Mutations in a nanobody designed against a HicB-like antitoxin

The target is a HicB-like antitoxin domain-containing protein from Rhodospirillales: MHCTYPAVIETDDEGGFSAYFPDLPGCAAAGETVEACYADAGPALALHLRGMIADGEPLPPATTLHAVTPDPDVRVAAVLLVSADVSGKRTRINVTMDSAVLAAIDAVTTNRSAFLADAAMEALKRRSSA

The starting nanobody, numbered sequentially along its chain, is: DVQLVESGGGLVQAGGSLRVSCAASGRTFRTFQMGWFRQAPGKEREFVAAIFVHDPVTYYADSVKGRFTISRDSAKNTVYLQMNSLKPEDTAVYYCAAISYYIYKPSENEGRYDYWGQGTQVTVSS

A model of the two together, with the target as the first chain:
């Protein structure tokens, strides 16, 4: 499933950039440059939409780009479209893990597969943010 | 990368109000969530409130709901905790904390917060 939402890239006096999505409260990205922030925004959007789908929340309609009205107190670097592919397919895999780690996972979740999938996505996001 | 400085702590009578502030500096564009934790003497540090910095969605511990309000300034580098109807059990050192990476849901887990302030003392006298 291919999804497209407008994002606002803003800057501050500290010399960096952050992005937010008007239609998706809490979804955000960051970077040292506009280009790096944009590159981070796609994976952030995908992670956010996968989380919403997993929670059974309907995806909101996208605001058209020209209808986006940034906060006038914000220093806007760009207003642009960000796309993400959110696959509904899940592939079964087998993994081997330390039994103590598995026990710790089971203590905080009733669904190992969901916990591991979320953790993998967070780890991938951290690597792309570096 | 990010430095957090709390201010505004002090002594206040039960039933009174106090506002504490947390100023973020440095590479604040990476600050996705900010929150307040508190630690009373002899107790473990506990979650108080959190806010998404860019879209100010807020979350509260049950013990402070309706009494405390977290907010942020328009420049998104200062977070406030307005504490009303204060009780002696609210006496603690209040810590500001930040998460510098994106996560889908807000976190009450202090282990997710990678930057911390030094704390500000709030004392509520009976």
């Amino acid at each position: 499933m291919h999804c497209t939402y407008p994002a606002v890239i803003e800057t501050d006096d500290e010399g960096g950039f952050s992005a937010y999505f008007p239609d998706l409260p809490g979804c955000a990205a960051a970077g040292e440059t506009v280009e790096a922030c944009y590159a981070d925004a796609g994976p952030a959007l995908a992670l956010h939409l996968r989380g919403m789908i997993a929670d059974g929340e309907p995806l909101p309609p996208a605001t058209t780009l020209h209808a986006v009205t940034p906060d006038p107190d914000v220093r806007v670097a760009a207003v642009l479209l960000v796309s993400a592919d959110v696959s509904g397919k899940r592939t079964r895999i087998n993994v081997t893990m330390d039994s103590a780690v598995l026990a710790a996972i089971d203590a905080v979740t009733t669904n190992r597969s969901a916990f591991l999938a979320d953790a993998a996505m967070e780890a991938l996001k951290r690597r792309s943010s570096a | 990368d990010v430095q957090l400085v709390e201010s505004g702590g002090g002594l206040v009578q039960a039933g009174g109000s106090l506002r504490v502030s947390c100023a973020a500096s440095g590479r604040t564009f990476r600050t996705f969530q900010m929150g307040w934790f508190r630690q009373a003497p002899g107790k473990e540090r506990e979650f108080v409130a959190a806010i998404f910095v860019h879209d100010p969605v807020t979350y509260y511990a049950d013990s402070v709901k309706g009494r405390f309000t977290i907010s942020r300034d328009s420049a998104k580098n200062t977070v406030y905790l307005q504490m009303n109807s204060l009780k002696p059990e609210d006496t603690a050192v209040y810590y500001c904390a930040a998460i510098s990476y994106y996560i889908y849901k807000p976190s009450e887990n202090e282990g997710r917060y990678d930057y911390w302030g030094q704390g500000t003392q709030v004392t509520v006298s009976s």

All structures and effects on binding described here are computed, not measured.

The first variant, Y101D in CDR3, is predicted to be tolerated. Y101 hydrogen-bonds to and rests against target R126, whereas the aspartate forms a salt bridge with target K125. One interaction with this basic stretch apparently substitutes for another, and the starting design remains the parent.

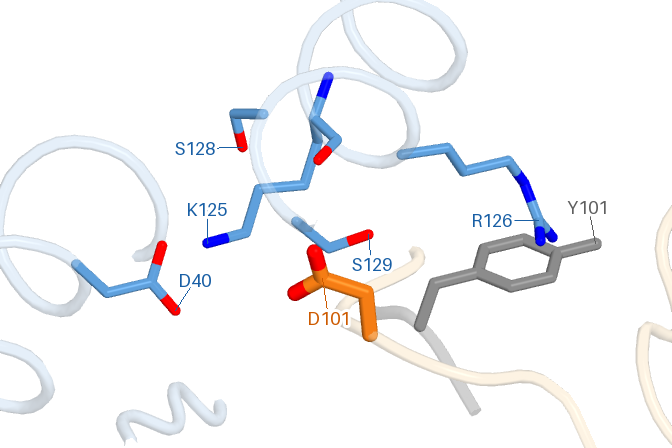
Y101D near target K125 and R126, with the old side chain gray, the new one orange and target residues blue. Throughout, dashed lines are the polar contacts of just the one model drawn; the discussion ignores those that don't recur across predictions.

G26D with R27H, both in CDR1, is expected to reduce affinity sharply. Binder G26 grazes target E14 and R27 pairs with target E32, but the variant has no reliable docked position. Adding an acid and removing a positive charge beside these glutamates may both be unfavorable.

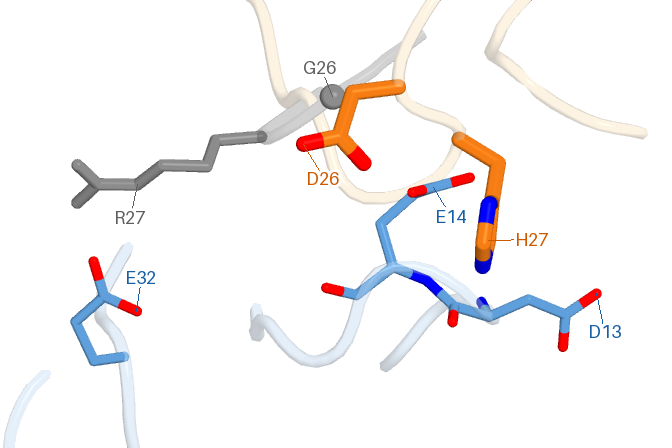
G26D and R27H laid onto the parent's pose, near target E14 and E32.

Combining D55G in CDR2 with Y104R in CDR3 is predicted to be highly advantageous. Binder D55 lies against target P25, a contact the glycine gives up. Y104 lies along target H48, G51 and M52 and hydrogen-bonds to target D55. The arginine keeps that packing and forms salt bridges with target D55 and E57, so its long stem and charged tip plausibly suit a helix that ends in acids. Neither mutation is tested alone, and both pass into the new parent.

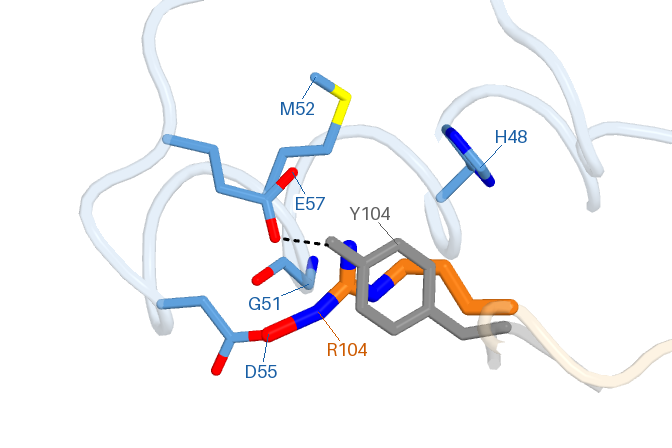
Y104R beside target H48, G51, M52, D55 and E57.

The CDR3 pair I103N and K105Y is expected to reduce affinity. I103 leans on target E122, which the asparagine no longer steadily reaches. Y105 hydrogen-bonds to and packs against target D55, replacing the lysine's salt bridges to target D55 and E57. The lost charge pairing may matter, as may the lost packing, and the parent is kept.

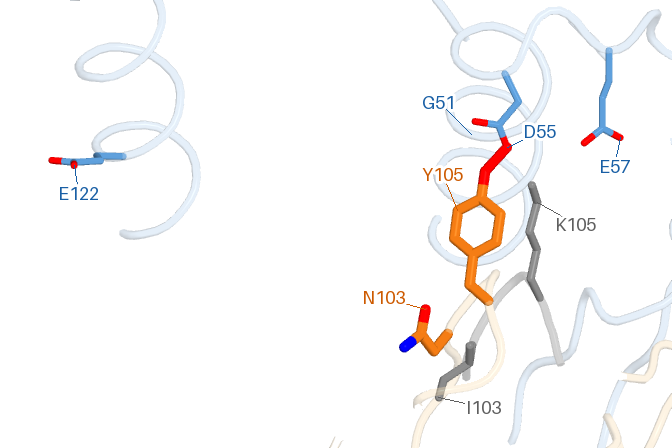
I103N and K105Y with target D55, E57 and E122.

H54I in CDR2, together with G111Q in CDR3, is predicted to be severely damaging. In the parent, H54 sits against target Y20 and G111 has no lasting contact. The variant cannot be placed with confidence, so it is unclear whether losing the histidine ring or constraining a flexible glycine position is responsible.

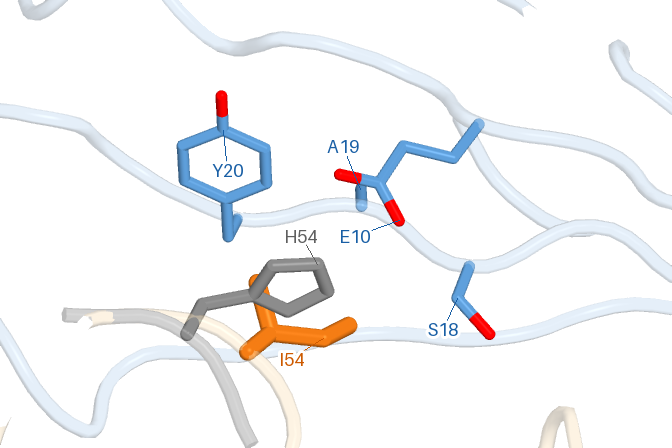
H54I near target E10, S18 and Y20.

For F29Y alone, in CDR1, a large drop in affinity is expected. F29 covers target G16, F17, A30 and G31. In the variant the nanobody shifts, and Y29 lies on target H48, G51 and M52, hydrogen-bonding to target D55 and E57. This is the site R104 occupies in the parent, so the result probably reflects a different docking arrangement more than a local effect of the hydroxyl.

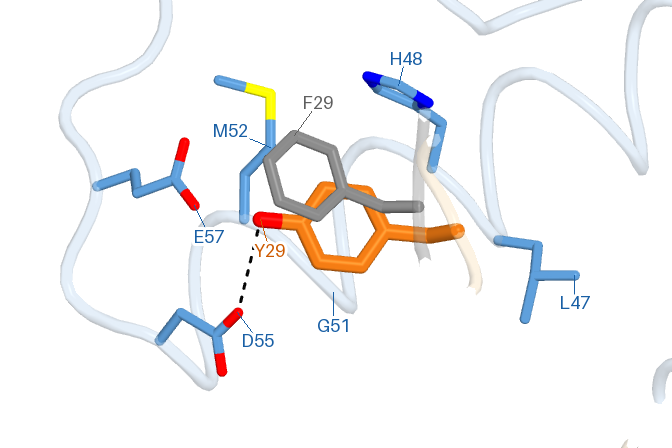
F29Y near target H48, M52, D55 and E57, with the old binder laid onto the new pose.

Pairing F29Y with R104Y is also predicted to be strongly damaging. Here Y29 stays on the phenylalanine's patch. Y104 still packs along the target helix, but has hydrogen bonds to target D55 and E57 where the arginine has salt bridges. That fits a preference for positive charge, although F29Y fares badly by itself and the blame cannot be divided.

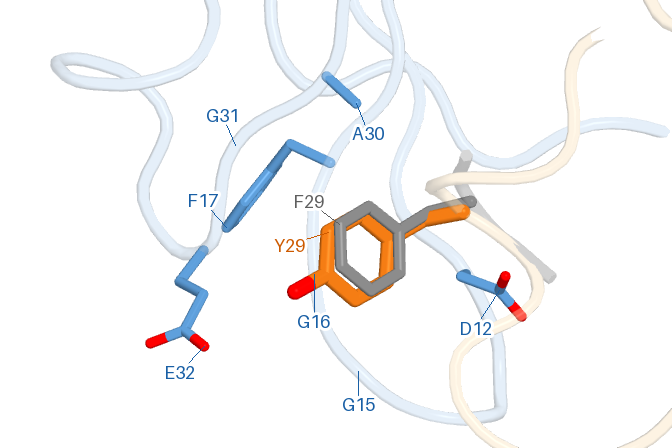
F29Y over target G16, F17, A30 and G31.

Y101R is expected to reduce affinity greatly. The tyrosine rests on target R126, while the arginine variant finds no dependable pose. Repulsion from target K125 and R126 is a reasonable inference, given that an acid is accepted here in the starting design.

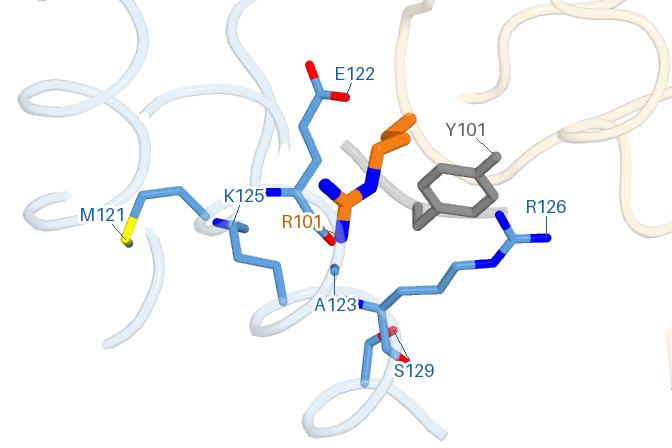
Y101R laid onto the parent's pose, near target K125 and R126.

R112N, in CDR3, is expected to enhance affinity. The arginine's salt bridge to target E122 disappears, and the asparagine makes no steady contact. Elsewhere, R27 gains a hydrogen bond to the backbone of target E14, and Y101 leaves target R126. These changes do not clearly explain the gain, but the salt bridge appears dispensable. This variant becomes the parent.

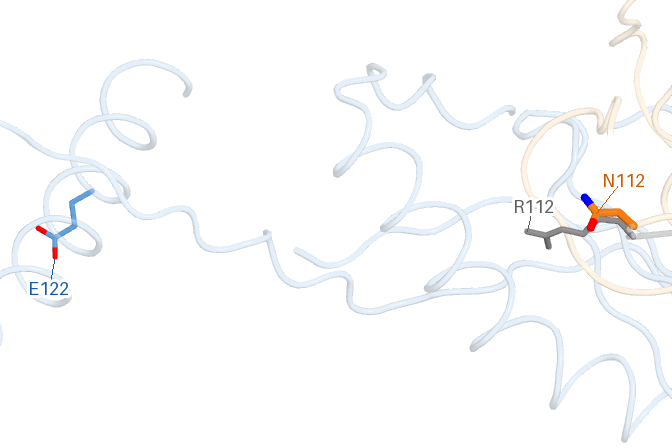
R112N and target E122.

With F29Y and Y101G together, predicted affinity is essentially unchanged. Y29 keeps the phenylalanine's packing and its backbone hydrogen bond to target S18, and adds a hydrogen bond to target E32. Position 101 is out of steady contact both before and after, which may be why its ring can go. Neither mutation is carried forward.

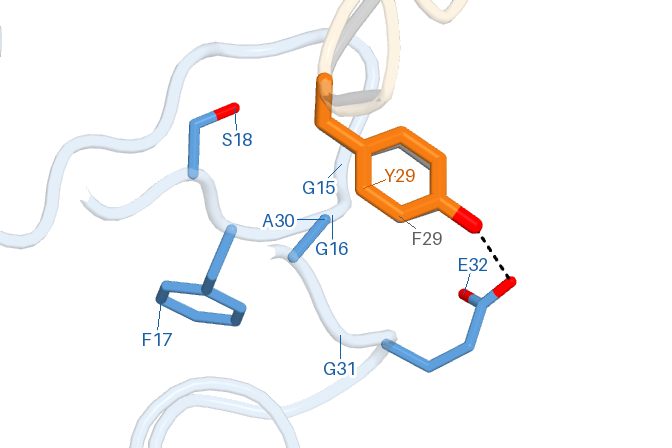
F29Y among target F17, S18, A30 and E32.

F29Y with F32A, both in CDR1, is predicted to be very damaging. Y29 hydrogen-bonds to target E32 but loses target F17 and S18. F32 covers target A28, A29 and A30, which the alanine fails to reach. A strand of such small residues probably needs a bulky partner, though F32A is not tested separately.

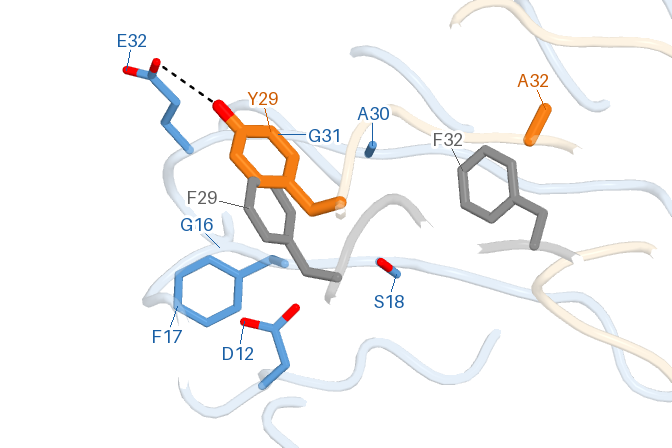
F29Y and F32A near target F17, A30, G31 and E32.

Lower affinity is expected for F29K in CDR1 combined with H54R in CDR2. K29 forms a salt bridge with target D12 and keeps target G16 and F17, but abandons target A30 and G31. R54 stays against target Y20 and adds salt bridges to target E10 and D71. The new charge pairs may not make up for the lost aromatic cover.

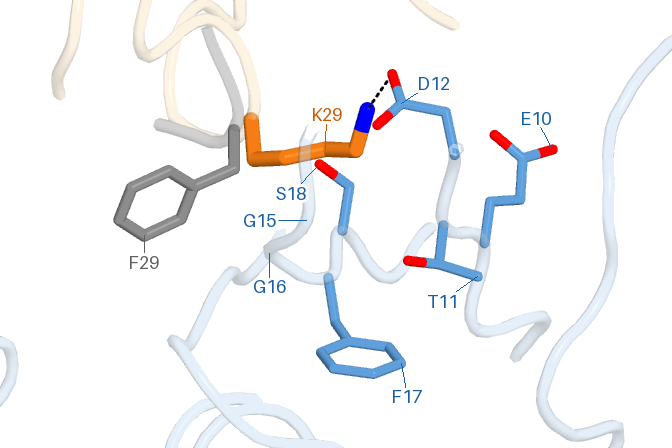
F29K near target D12, G16 and F17, with the old binder laid onto the new pose.

The variant carrying F29M and R104F is predicted to be heavily damaging. The methionine moves off target A30 and G31 toward target E10, T11 and D12, and the backbone hydrogen bond to target S18 is lost. F104 retains the helix packing but cannot pair with target D55 or E57. Either loss could contribute, suggesting that hydrophobic contact alone does not suffice.

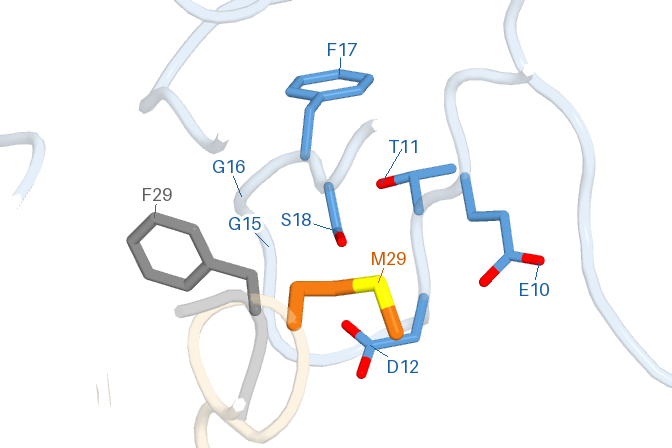
F29M near target E10, T11, D12 and F17.

P56L, in CDR2, is expected to reduce affinity substantially. The proline only brushes target P25, and the leucine packs against it more fully. However, R27 loses its hydrogen bond to target E14 and R30 leaves target A30. The proline may hold the loop in a shape that matters more than the added contact.

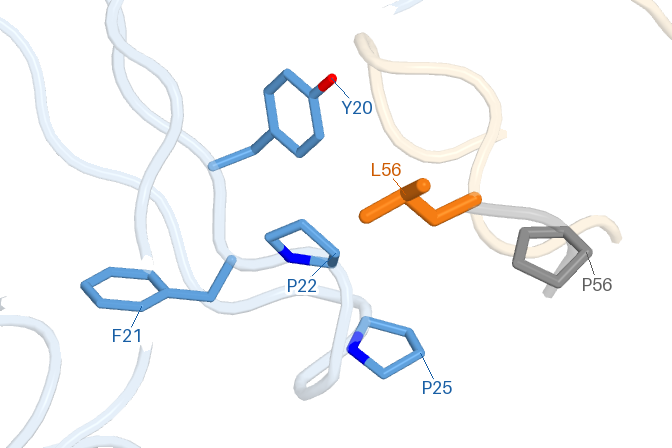
P56L beside target Y20 and P25.

Joining F29Y to P106L in CDR3 is predicted to be advantageous. Y29 reproduces the phenylalanine's packing and backbone hydrogen bond, and neither proline nor leucine at 106 steadily touches the target. Framework A75 newly meets target D73. The contacts leave the gain largely unexplained, though a change in CDR3 shape is possible. Both mutations enter the parent.

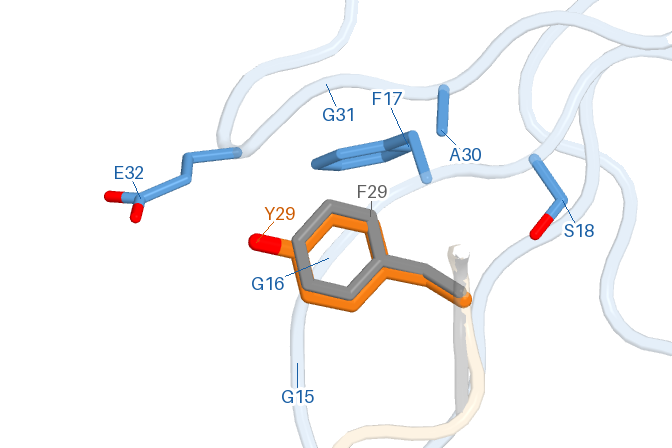
F29Y over target G16, F17, A30 and G31, with the old binder laid onto the new pose.

G26D in CDR1 with Y102K in CDR3 is expected to reduce affinity markedly. Position 26 loses its faint contact with target E14. Y102 packs against target L47, H48 and E122 and hydrogen-bonds to target H48, whereas the lysine turns to target D40 and A44. The nanobody shifts and CDR1 loses contacts with target S18 and A30. Y102 may be an anchor, but G26D could also be responsible, so the parent stands.

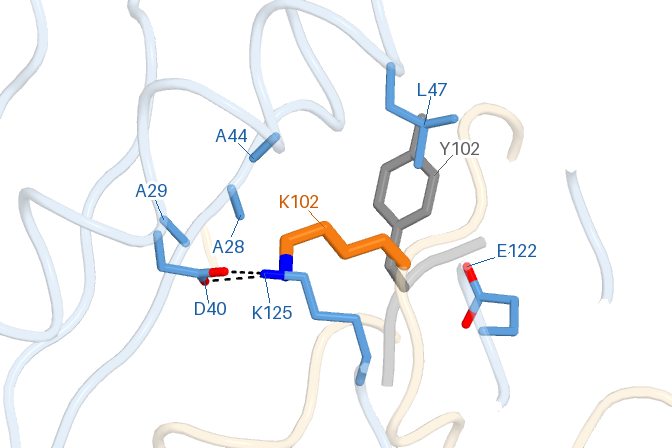
Y102K among target D40, A44, L47 and E122.

The best design carries F29Y, D55G, Y104R, P106L and R112N, and is expected to bind far more strongly than the start, with a confidently modelled interface: DVQLVESGGGLVQAGGSLRVSCAASGRTYRTFQMGWFRQAPGKEREFVAAIFVHGPVTYYADSVKGRFTISRDSAKNTVYLQMNSLKPEDTAVYYCAAISYYIRKLSENEGNYDYWGQGTQVTVSS

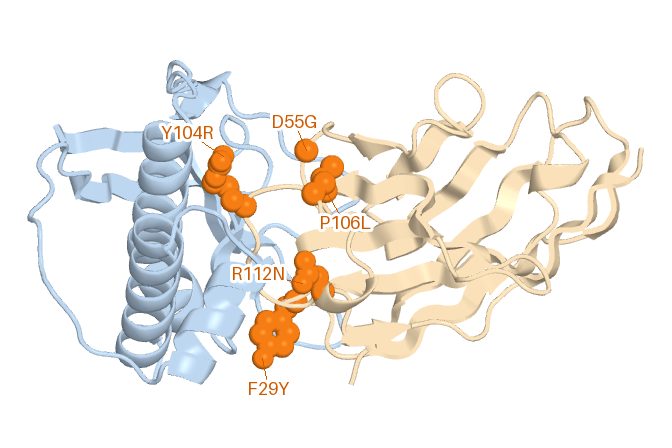
The final complex, with the target pale blue, the binder pale orange and side chains that differ from the start as orange spheres.

The predictions favor aromatic side chains at binder positions 29 and 32, covering the target's small residues at G16 and A28 to G31, along with its F17. Phenylalanine or tyrosine can serve at 29, though tyrosine depends on the accompanying mutations. In CDR3 they favor Y102 against target L47 and H48, and long, positive side chains at 104 and 105 facing target D55 and E57. Around this core, the best design keeps R27 paired with target E32, H54 against target Y20, and F52 and V57 on target P25. Much of this evidence comes from paired mutations.

The clearest changes to avoid are arginine at 101, near the target's basic residues, and leucine in place of P56. An acid at 26 and loss of charge at 104 or 105 are also suspect. Salt bridges are not valuable everywhere: the predictions prefer asparagine at 112, even though it gives up the pairing with target E122.